Mutating a minibinder against Campylobacter RimM

The binder covered a mixed surface on the ribosome maturation factor RimM of Campylobacter jejuni: a helix near the C terminus, hydrophobic side chains on neighboring strands, and loops bearing polar and charged groups.

Target sequence: MSEKDFVQVAKLGKTVGLKGYVKLHNLSDFSSQFKKDATFFIKNTKEMLKIKHYNANNSTVLFENYEDIEKAKELTNLILFQSIEKSRQTCKLKKDEFFYFDILECEVFEEDKRLGKVVDILETGASYLFEIQSDEKWVEKKYPKIFFIPYLDKFVKNIDIEKRQIFCTQDAFLILENS

Starting binder, 94 residues: MSKKAIVEFNVESEEFGPRTVEANAFETSDGAVYLYTKLKPEEADLALAFVEEVRELAESLGKPDNVLVNVARDKDGRIRVMILLDDFKLEDVQ

Predicted starting complex, target first:
């Protein structure tokens, strides 16, 4: 597998306590992937680490076979990688209906009006935001090149993964117009 | 057609002192107000003050749980503040 098929998801920090916990610095958009039995690759994708326990309250993690402080010190400053394929399978949006990579590049519509395409999904704590690259015709009319639609029923009616299309409510163009 | 306006909030920033934050506002079709402003990369404290002023307004109208706040930095580092006020009218923020 080439390095292009993997994404960095975390950097491991200092040991915490005597039982092998280390700090986990999340580099991904989705911290929910850090859970018991999840596996991640390290250096050159030849070695894997398996999570025994993840403590979301203080962002610490315990790996199988590293359950003592001296072994855990070997993990400090390592970068965790995950395959793009597995990241797509394990990263879910708030509604549990769609995976992150299934939403990227979806065309966005309000009725028959193409607003643009999804170029990123941001997690803000309150909701996911779809970052939309505006259709060229709106940019030519001096509307913003980029705008954000909150992933809420107030703005998003449905998502057709098979056609890679997102259909918004009548309020979505107002966001573009007033951004 | 939906009502819209540019609205101003007078806020007290701990770092910058008193400031006026200008936001674009519109009423959604289902009875909410959407507020949007874009602040400079160094103005995080102003973003916090703006959000707090909006939350205080919502509380004063008996609707403290009707506030949904999204804050994001764009690729240029500018702070985008987007606030949805459920069950509000535009006059409530003017």
């Amino acid at each position: 597998m080439s390095e292009k098929d993997f994404v960095q998801v975390a950097k491991l920090g200092k040991t915490v306590g005597l039982k092998g916990y280390v700090k986990l610095h999340n580099l991904s958009d989705f911290s929910s992937q850090f859970k018991k039995d999840a596996t991640f690759f390290i250096k050159n994708t030849k070695e894997m680490l398996k999570i025994k326990h993840y403590n979301a309250n203080n962002s610490t993690v315990l790996f199988e076979n590293y359950e003592d402080i001296e072994k855990a010190k070997e993990l400090t400053n390592l970068i965790l990688f995950q395959s793009i394929e597995k990241s797509r399978q394990t990263c879910k949006l708030k509604k549990d209906e769609f995976f992150y990579f299934d939403i990227l590049e979806c065309e966005v519509f309000e009725e028959d009006k193409r607003l643009g395409k999804v170029v990123d999904i941001l997690e803000t704590g309150a909701s996911y935001l779809f970052e939309i690259q505006s259709d060229e015709k709106w940019v030519e009319k001096k509307y913003p090149k980029i705008f954000f639609i909150p992933y809420l029923d107030k703005f998003v009616k449905n998502i057709d993964i098979e056609k890679r299309q997102i259909f918004c409510t009548q309020d979505a163009f107002l966001i573009l117009e007033n951004s | 057609m939906s009502k819209k306006a540019i609205v101003e909030f007078n806020v007290e920033s701990e770092e910058f002192g008193p400031r006026t934050v200008e936001a674009n506002a519109f009423e959604t079709s289902d009875g909410a107000v959407y507020l949007y402003t874009k602040l400079k990369p160094e103005e995080a404290d102003l973003a916090l003050a703006f959000v707090e002023e909006v939350r205080e307004l919502a509380e004063s109208l008996g609707k403290p749980d009707n506030v949904l706040v999204n804050v994001a930095r764009d690729k240029d580092g500018r702070i985008r503040v987007m606030i949805l006020l459920d069950d509000f009218k535009l006059e409530d923020v003017q």

The binder lay with its sheet against this surface. Its second strand met the target helix around D171, L174 and I175, while its third, fourth and fifth strands reached across target K154, F155, F148 and L129. All structures and outcomes here were computed rather than measured, with each effect judged by comparing predicted interfaces. Every round mutated the running best, initially the starting design.

Round 1 changed T to I at position 28 and Y to R at position 36, and the pair scored below the start. On the second strand, T28 had rested against target K154, F155 and D171, while Y36 on the third had touched target S179. The variant could not be placed reliably, so its contacts were unknown, and neither mutation could be blamed alone.

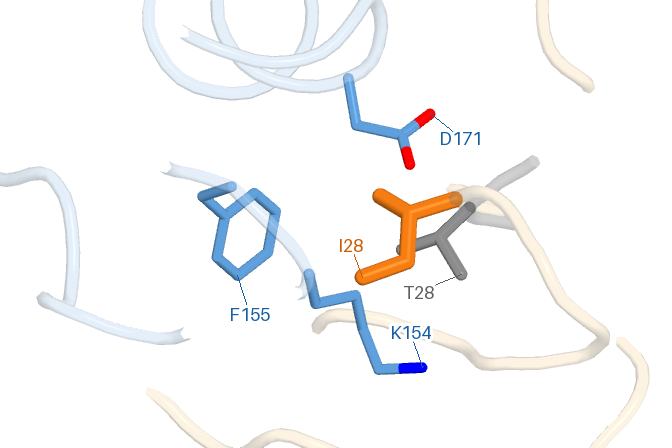
T to I at position 28, overlaid on the earlier pose near target K154, F155 and D171, with the old side chain gray, the new one orange and target residues blue. Throughout, dashed lines are the polar contacts of just the one model drawn; the text goes by what most predictions agree on, which may be fewer bonds.

In round 2, L to K at position 84 was predicted to destabilize the complex severely. The leucine, on the fifth strand, had leaned on target K154. No dependable pose emerged for the mutant, but a lysine here would probably trade a hydrophobic contact for repulsion between positive charges.

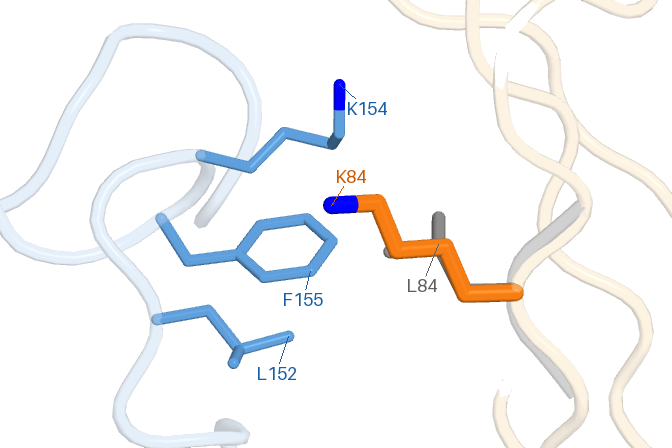
L to K at position 84, overlaid on the earlier pose beside target L152, K154 and F155.

Round 3 combined V to F at position 69 with L to A at position 84 and came out far behind in the prediction. V69, on the fourth strand, had only grazed target A126, and the new arrangement was uncertain. Alanine may have been too short to support target K154, or phenylalanine may have crowded the binder's own fold.

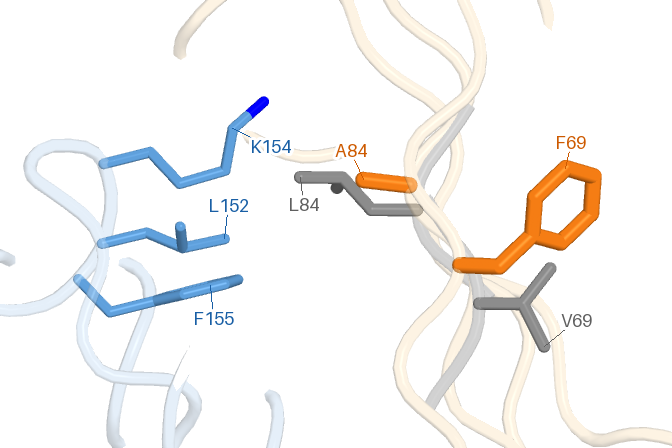
L to A at position 84 and V to F at position 69, with target L152, K154 and F155.

Round 4, R to L at position 80, scored about level with the start and was not kept. Both side chains lay against target F148 from the fifth strand. This suggested that arginine's hydrocarbon stem supplied the contact and that its charge mattered little.

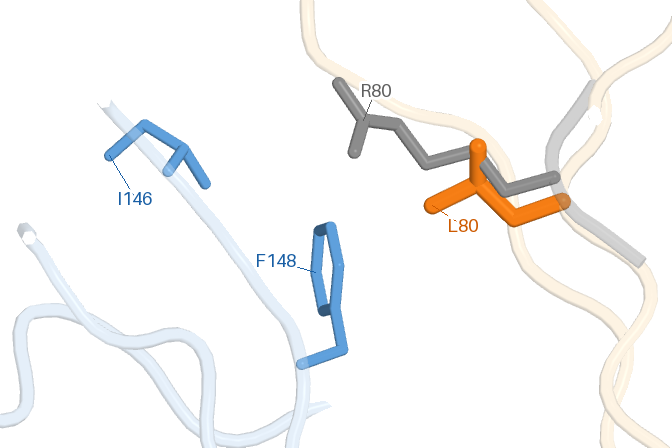
R to L at position 80, with target I146 and F148.

A to V at position 32, in round 5, scored far below the running best. This third-strand alanine had sat against target K154, and the valine variant had no trustworthy placement. A branched side chain plausibly needed more room than the close approach to that lysine allowed.

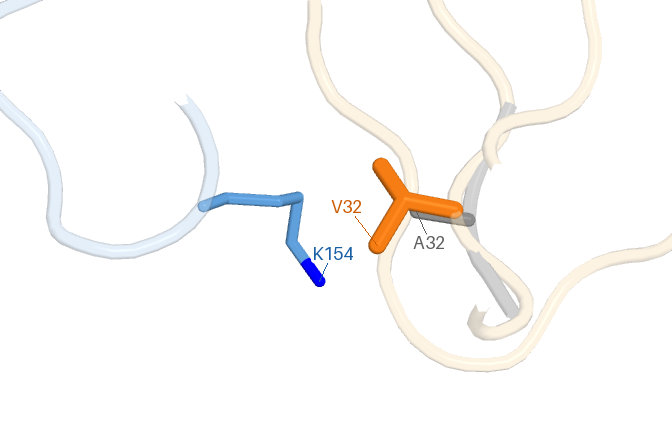
A to V at position 32, overlaid on the earlier pose beside target K154.

Round 6 changed V to A at position 51, which was predicted to stabilize the complex and was carried forward. Neither residue, in the binder's first helix, made a consistent contact with the target, and binder M82 lost its contact with target L129. The contacts did not explain the gain, although altered packing within the binder was one possibility.

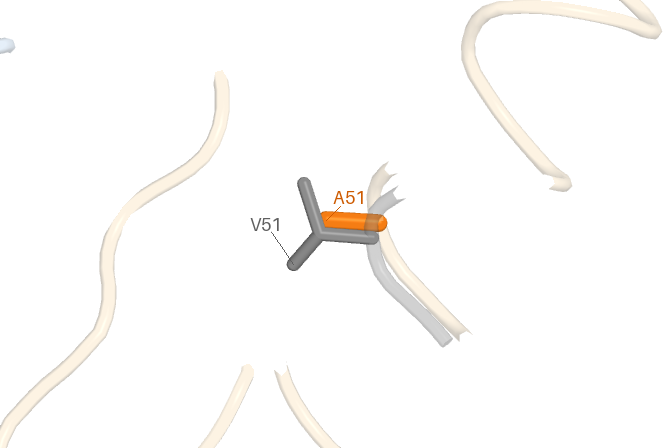
V to A at position 51, with no target residue near enough to draw.

In round 7, S to A at position 2 left the prediction essentially unchanged. The loop serine had only brushed target L174, whereas alanine settled against it. Binder A44, L48 and N70 also gained packing against target L27, H25 and T124, respectively. Added contacts thus did not guarantee a better design, and serine stayed.

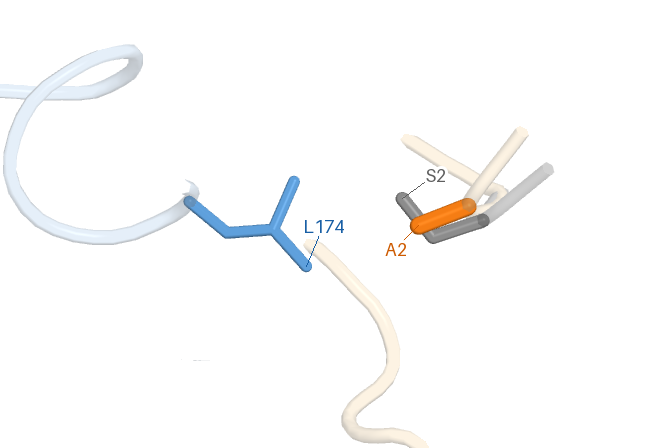
S to A at position 2 near target L174, with the old binder overlaid on the new pose.

Round 8, D to Q at position 86, came out behind the running best. The fifth-strand aspartate had formed a salt bridge with target K154, and glutamine replaced it with a hydrogen bond. Because the neutral amide still reached the lysine, the loss most likely reflected the missing negative charge.

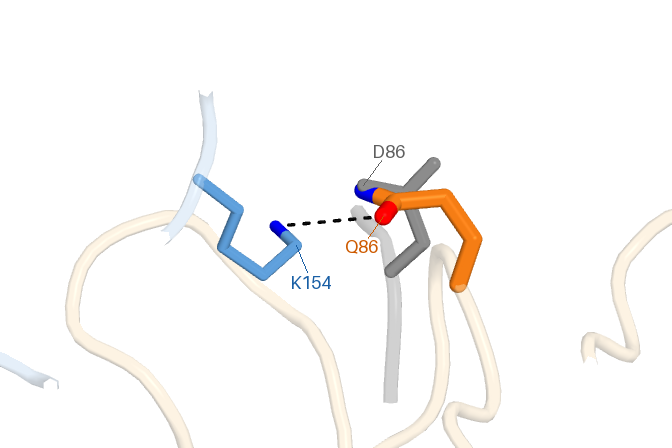
D to Q at position 86, with target K154.

Round 9 paired K to E at position 4 with S to N at position 29 and was predicted to destabilize the complex greatly. On the first strand, K4 had made a salt bridge with target E177, but glutamate merely skimmed target N178. In the loop, N29 kept serine's hydrogen bonding to target D171 and extended it to Q170, while binder T28 lost touch with target F155. Charge reversal near E177 was a likely cause, though it was not tested alone.

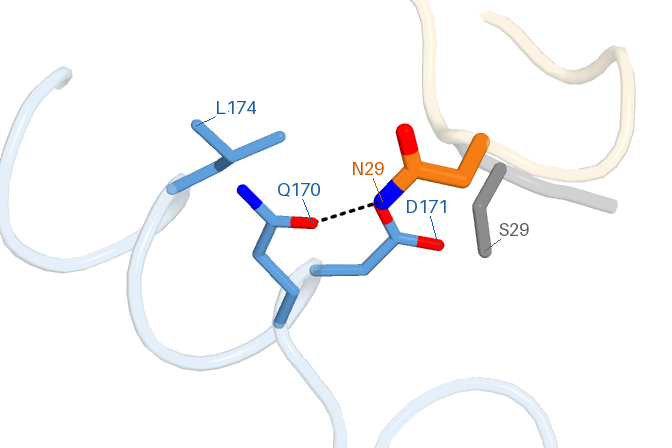
S to N at position 29, with target Q170, D171 and L174.

In round 10, V to I at position 69 and L to F at position 84 together scored far below the running best. No reliable pose showed what became of their respective contacts with target A126 and K154. Lysine, alanine and phenylalanine at 84 had now all accompanied large losses, suggesting that leucine's size and shape suited the site, although the latter two came with mutations at 69.

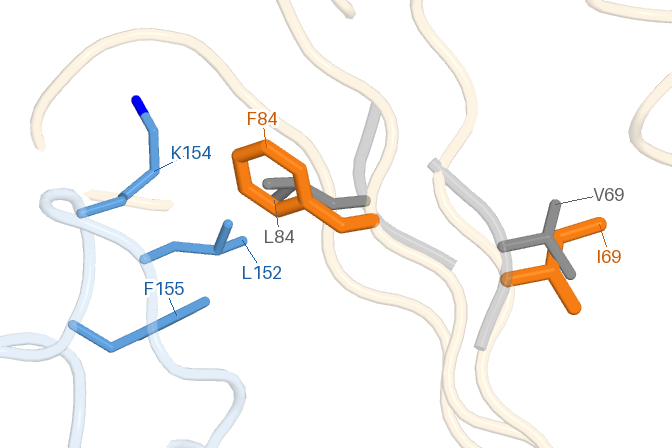
L to F at position 84 and V to I at position 69, with target L152, K154 and F155.

Round 11 introduced S to Y at position 29 and N to Y at position 70, and it fell behind in the prediction. Y29 spread over target Q170, D171 and L174, keeping the backbone hydrogen bond to D171 but losing the side-chain one. On the fourth strand, Y70 lay against target T124, L129 and P150 without asparagine's hydrogen bonds to T124 and S127. Binder L84 gained contact with target F155 as T28 lost it, and binder K4 and N24 lost their polar links to target E177 and N178. The extra aromatic surface apparently failed to repay the lost polar interactions.

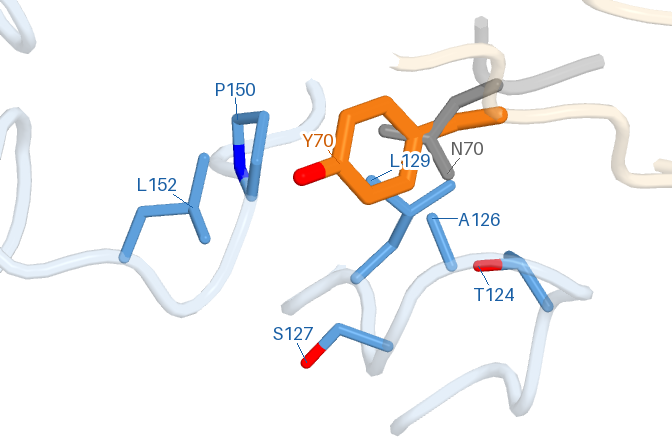
N to Y at position 70, with target T124, S127, L129 and P150.

Y to H at position 36, in round 12, scored above the running best and took its place. Histidine touched target S179 just as tyrosine had. Elsewhere, binder Y34, N70 and D74 gained packing against target P150, T124 and F148, respectively. The smaller ring may have let the surrounding sheet settle more closely onto the target.

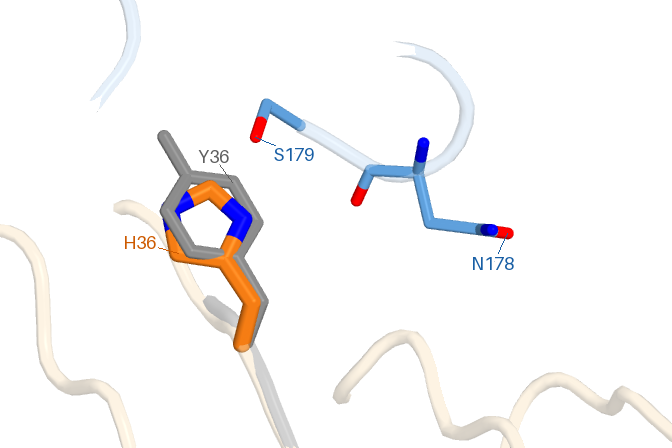
Y to H at position 36 near target N178 and S179, with the old binder overlaid on the new pose.

Round 13 changed S to K at position 29 and R to M at position 80, a combination predicted to destabilize the complex. Lysine hydrogen-bonded to target Q170 and retained the backbone bond to D171, but serine's side-chain bond to D171 disappeared. Methionine stayed on target F148, while binder D74 lost contact with it. Since leucine had been tolerated at 80, position 29 was the likelier, though unproven, source of the loss.

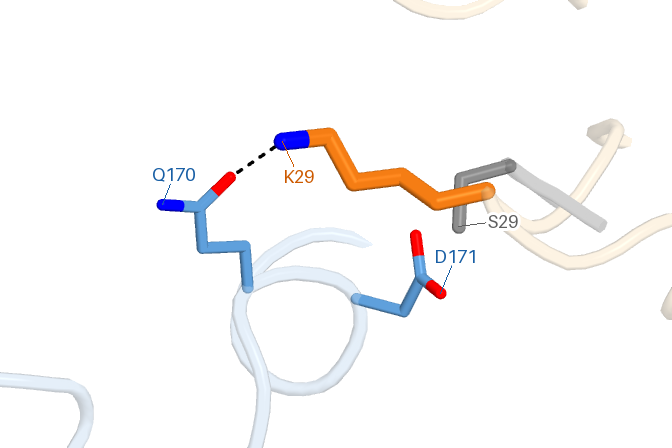
S to K at position 29, with target Q170 and D171.

In round 14, A to V at position 72 and R to H at position 80 came out ahead in the prediction, and both were kept. The fourth-strand alanine had scarcely reached target L122 and L129, whereas valine nestled against both and against F148. Histidine preserved arginine's contact with target F148, although binder D74 lost its own. Better filling of this hydrophobic patch was a reasonable explanation, but the two mutations were never separated.

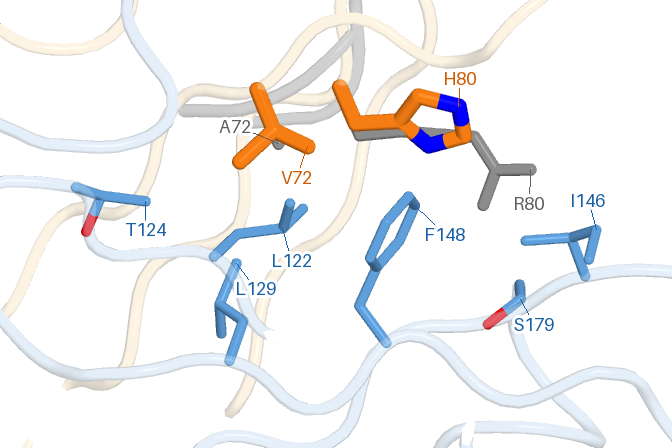
A to V at position 72 and R to H at position 80, with target L122, L129 and F148.

Round 15, F to A at position 26, made no appreciable difference to the prediction and was not adopted. From the second strand, phenylalanine had covered target L174, I175 and N178, while alanine reached only L174. Binder N24 and Y34 gained backbone hydrogen bonds to target N178, which perhaps offset the missing ring.

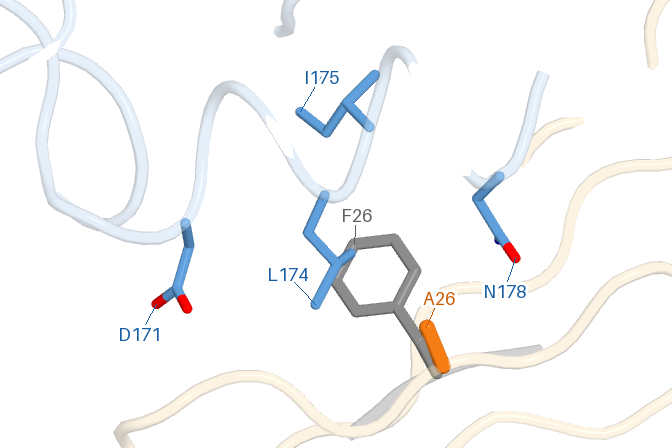
F to A at position 26, with target L174, I175 and N178.

Round 16 joined E to A at position 27 with Y to K at position 34 and scored far below the running best. E27, on the second strand, had made only glancing contact with target L174, but Y34 on the third had fitted against target P150, F155 and I175. The variant's placement was unresolved. Putting a charge where a ring had met nonpolar residues seemed the more probable cause, though position 27 could have contributed.

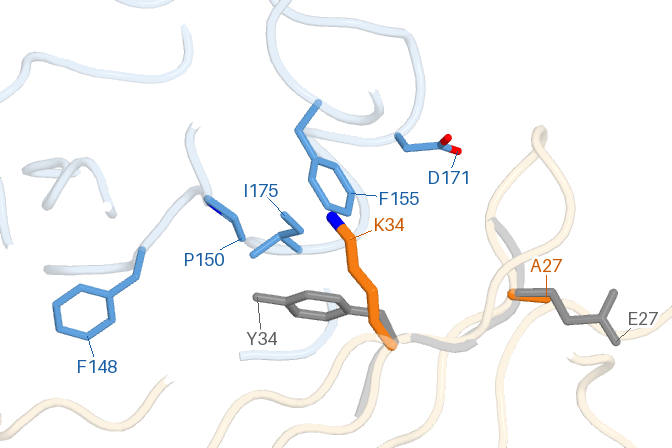
Y to K at position 34 and E to A at position 27, overlaid on the earlier pose near target P150, F155 and I175.

The best design overall was the one from round 14, which scored far above the start and had a confidently predicted interface. It carried Y to H at position 36, V to A at position 51, A to V at position 72 and R to H at position 80.

Final binder sequence: MSKKAIVEFNVESEEFGPRTVEANAFETSDGAVYLHTKLKPEEADLALAFAEEVRELAESLGKPDNVLVNVVRDKDGRIHVMILLDDFKLEDVQ

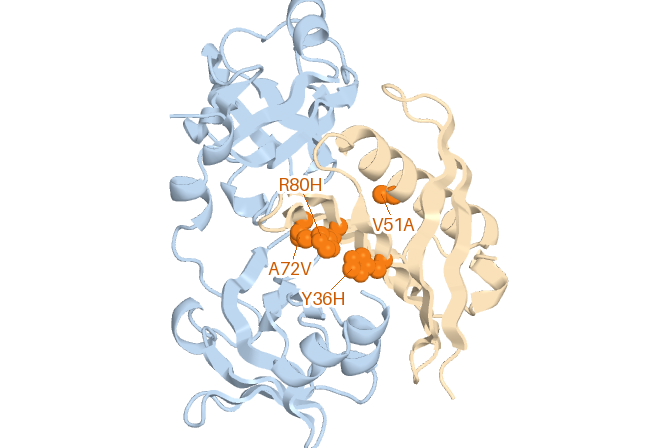
The whole final complex, with the target pale blue, the binder pale orange and side chains that differ from the start as orange spheres.

Taken together, the predictions favored a binder that fitted closely around target K154, with a small alanine at 32, leucine at 84 and a negative charge at 86. On the nonpolar surfaces, the favored design placed an aromatic ring at 34 against target P150, F155 and I175, and valine at 72, together with histidine at 80, over the patch formed by target L122, L129 and F148. Histidine was preferred to tyrosine at 36 and alanine to valine at 51, while positions 2, 26 and 80 tolerated substitution.

The predictions also favored keeping the polar partners, though this evidence came from paired mutations: lysine at 4 for target E177, serine at 29 for target D171, and asparagine at 70 for target T124 and S127. They argued most directly against extra bulk at 32, a positive charge at 84 and loss of the charge at 86, and more tentatively against an acid at 4, lysine at 34, or large side chains in place of the small hydrogen-bonding residues at 29 and 70.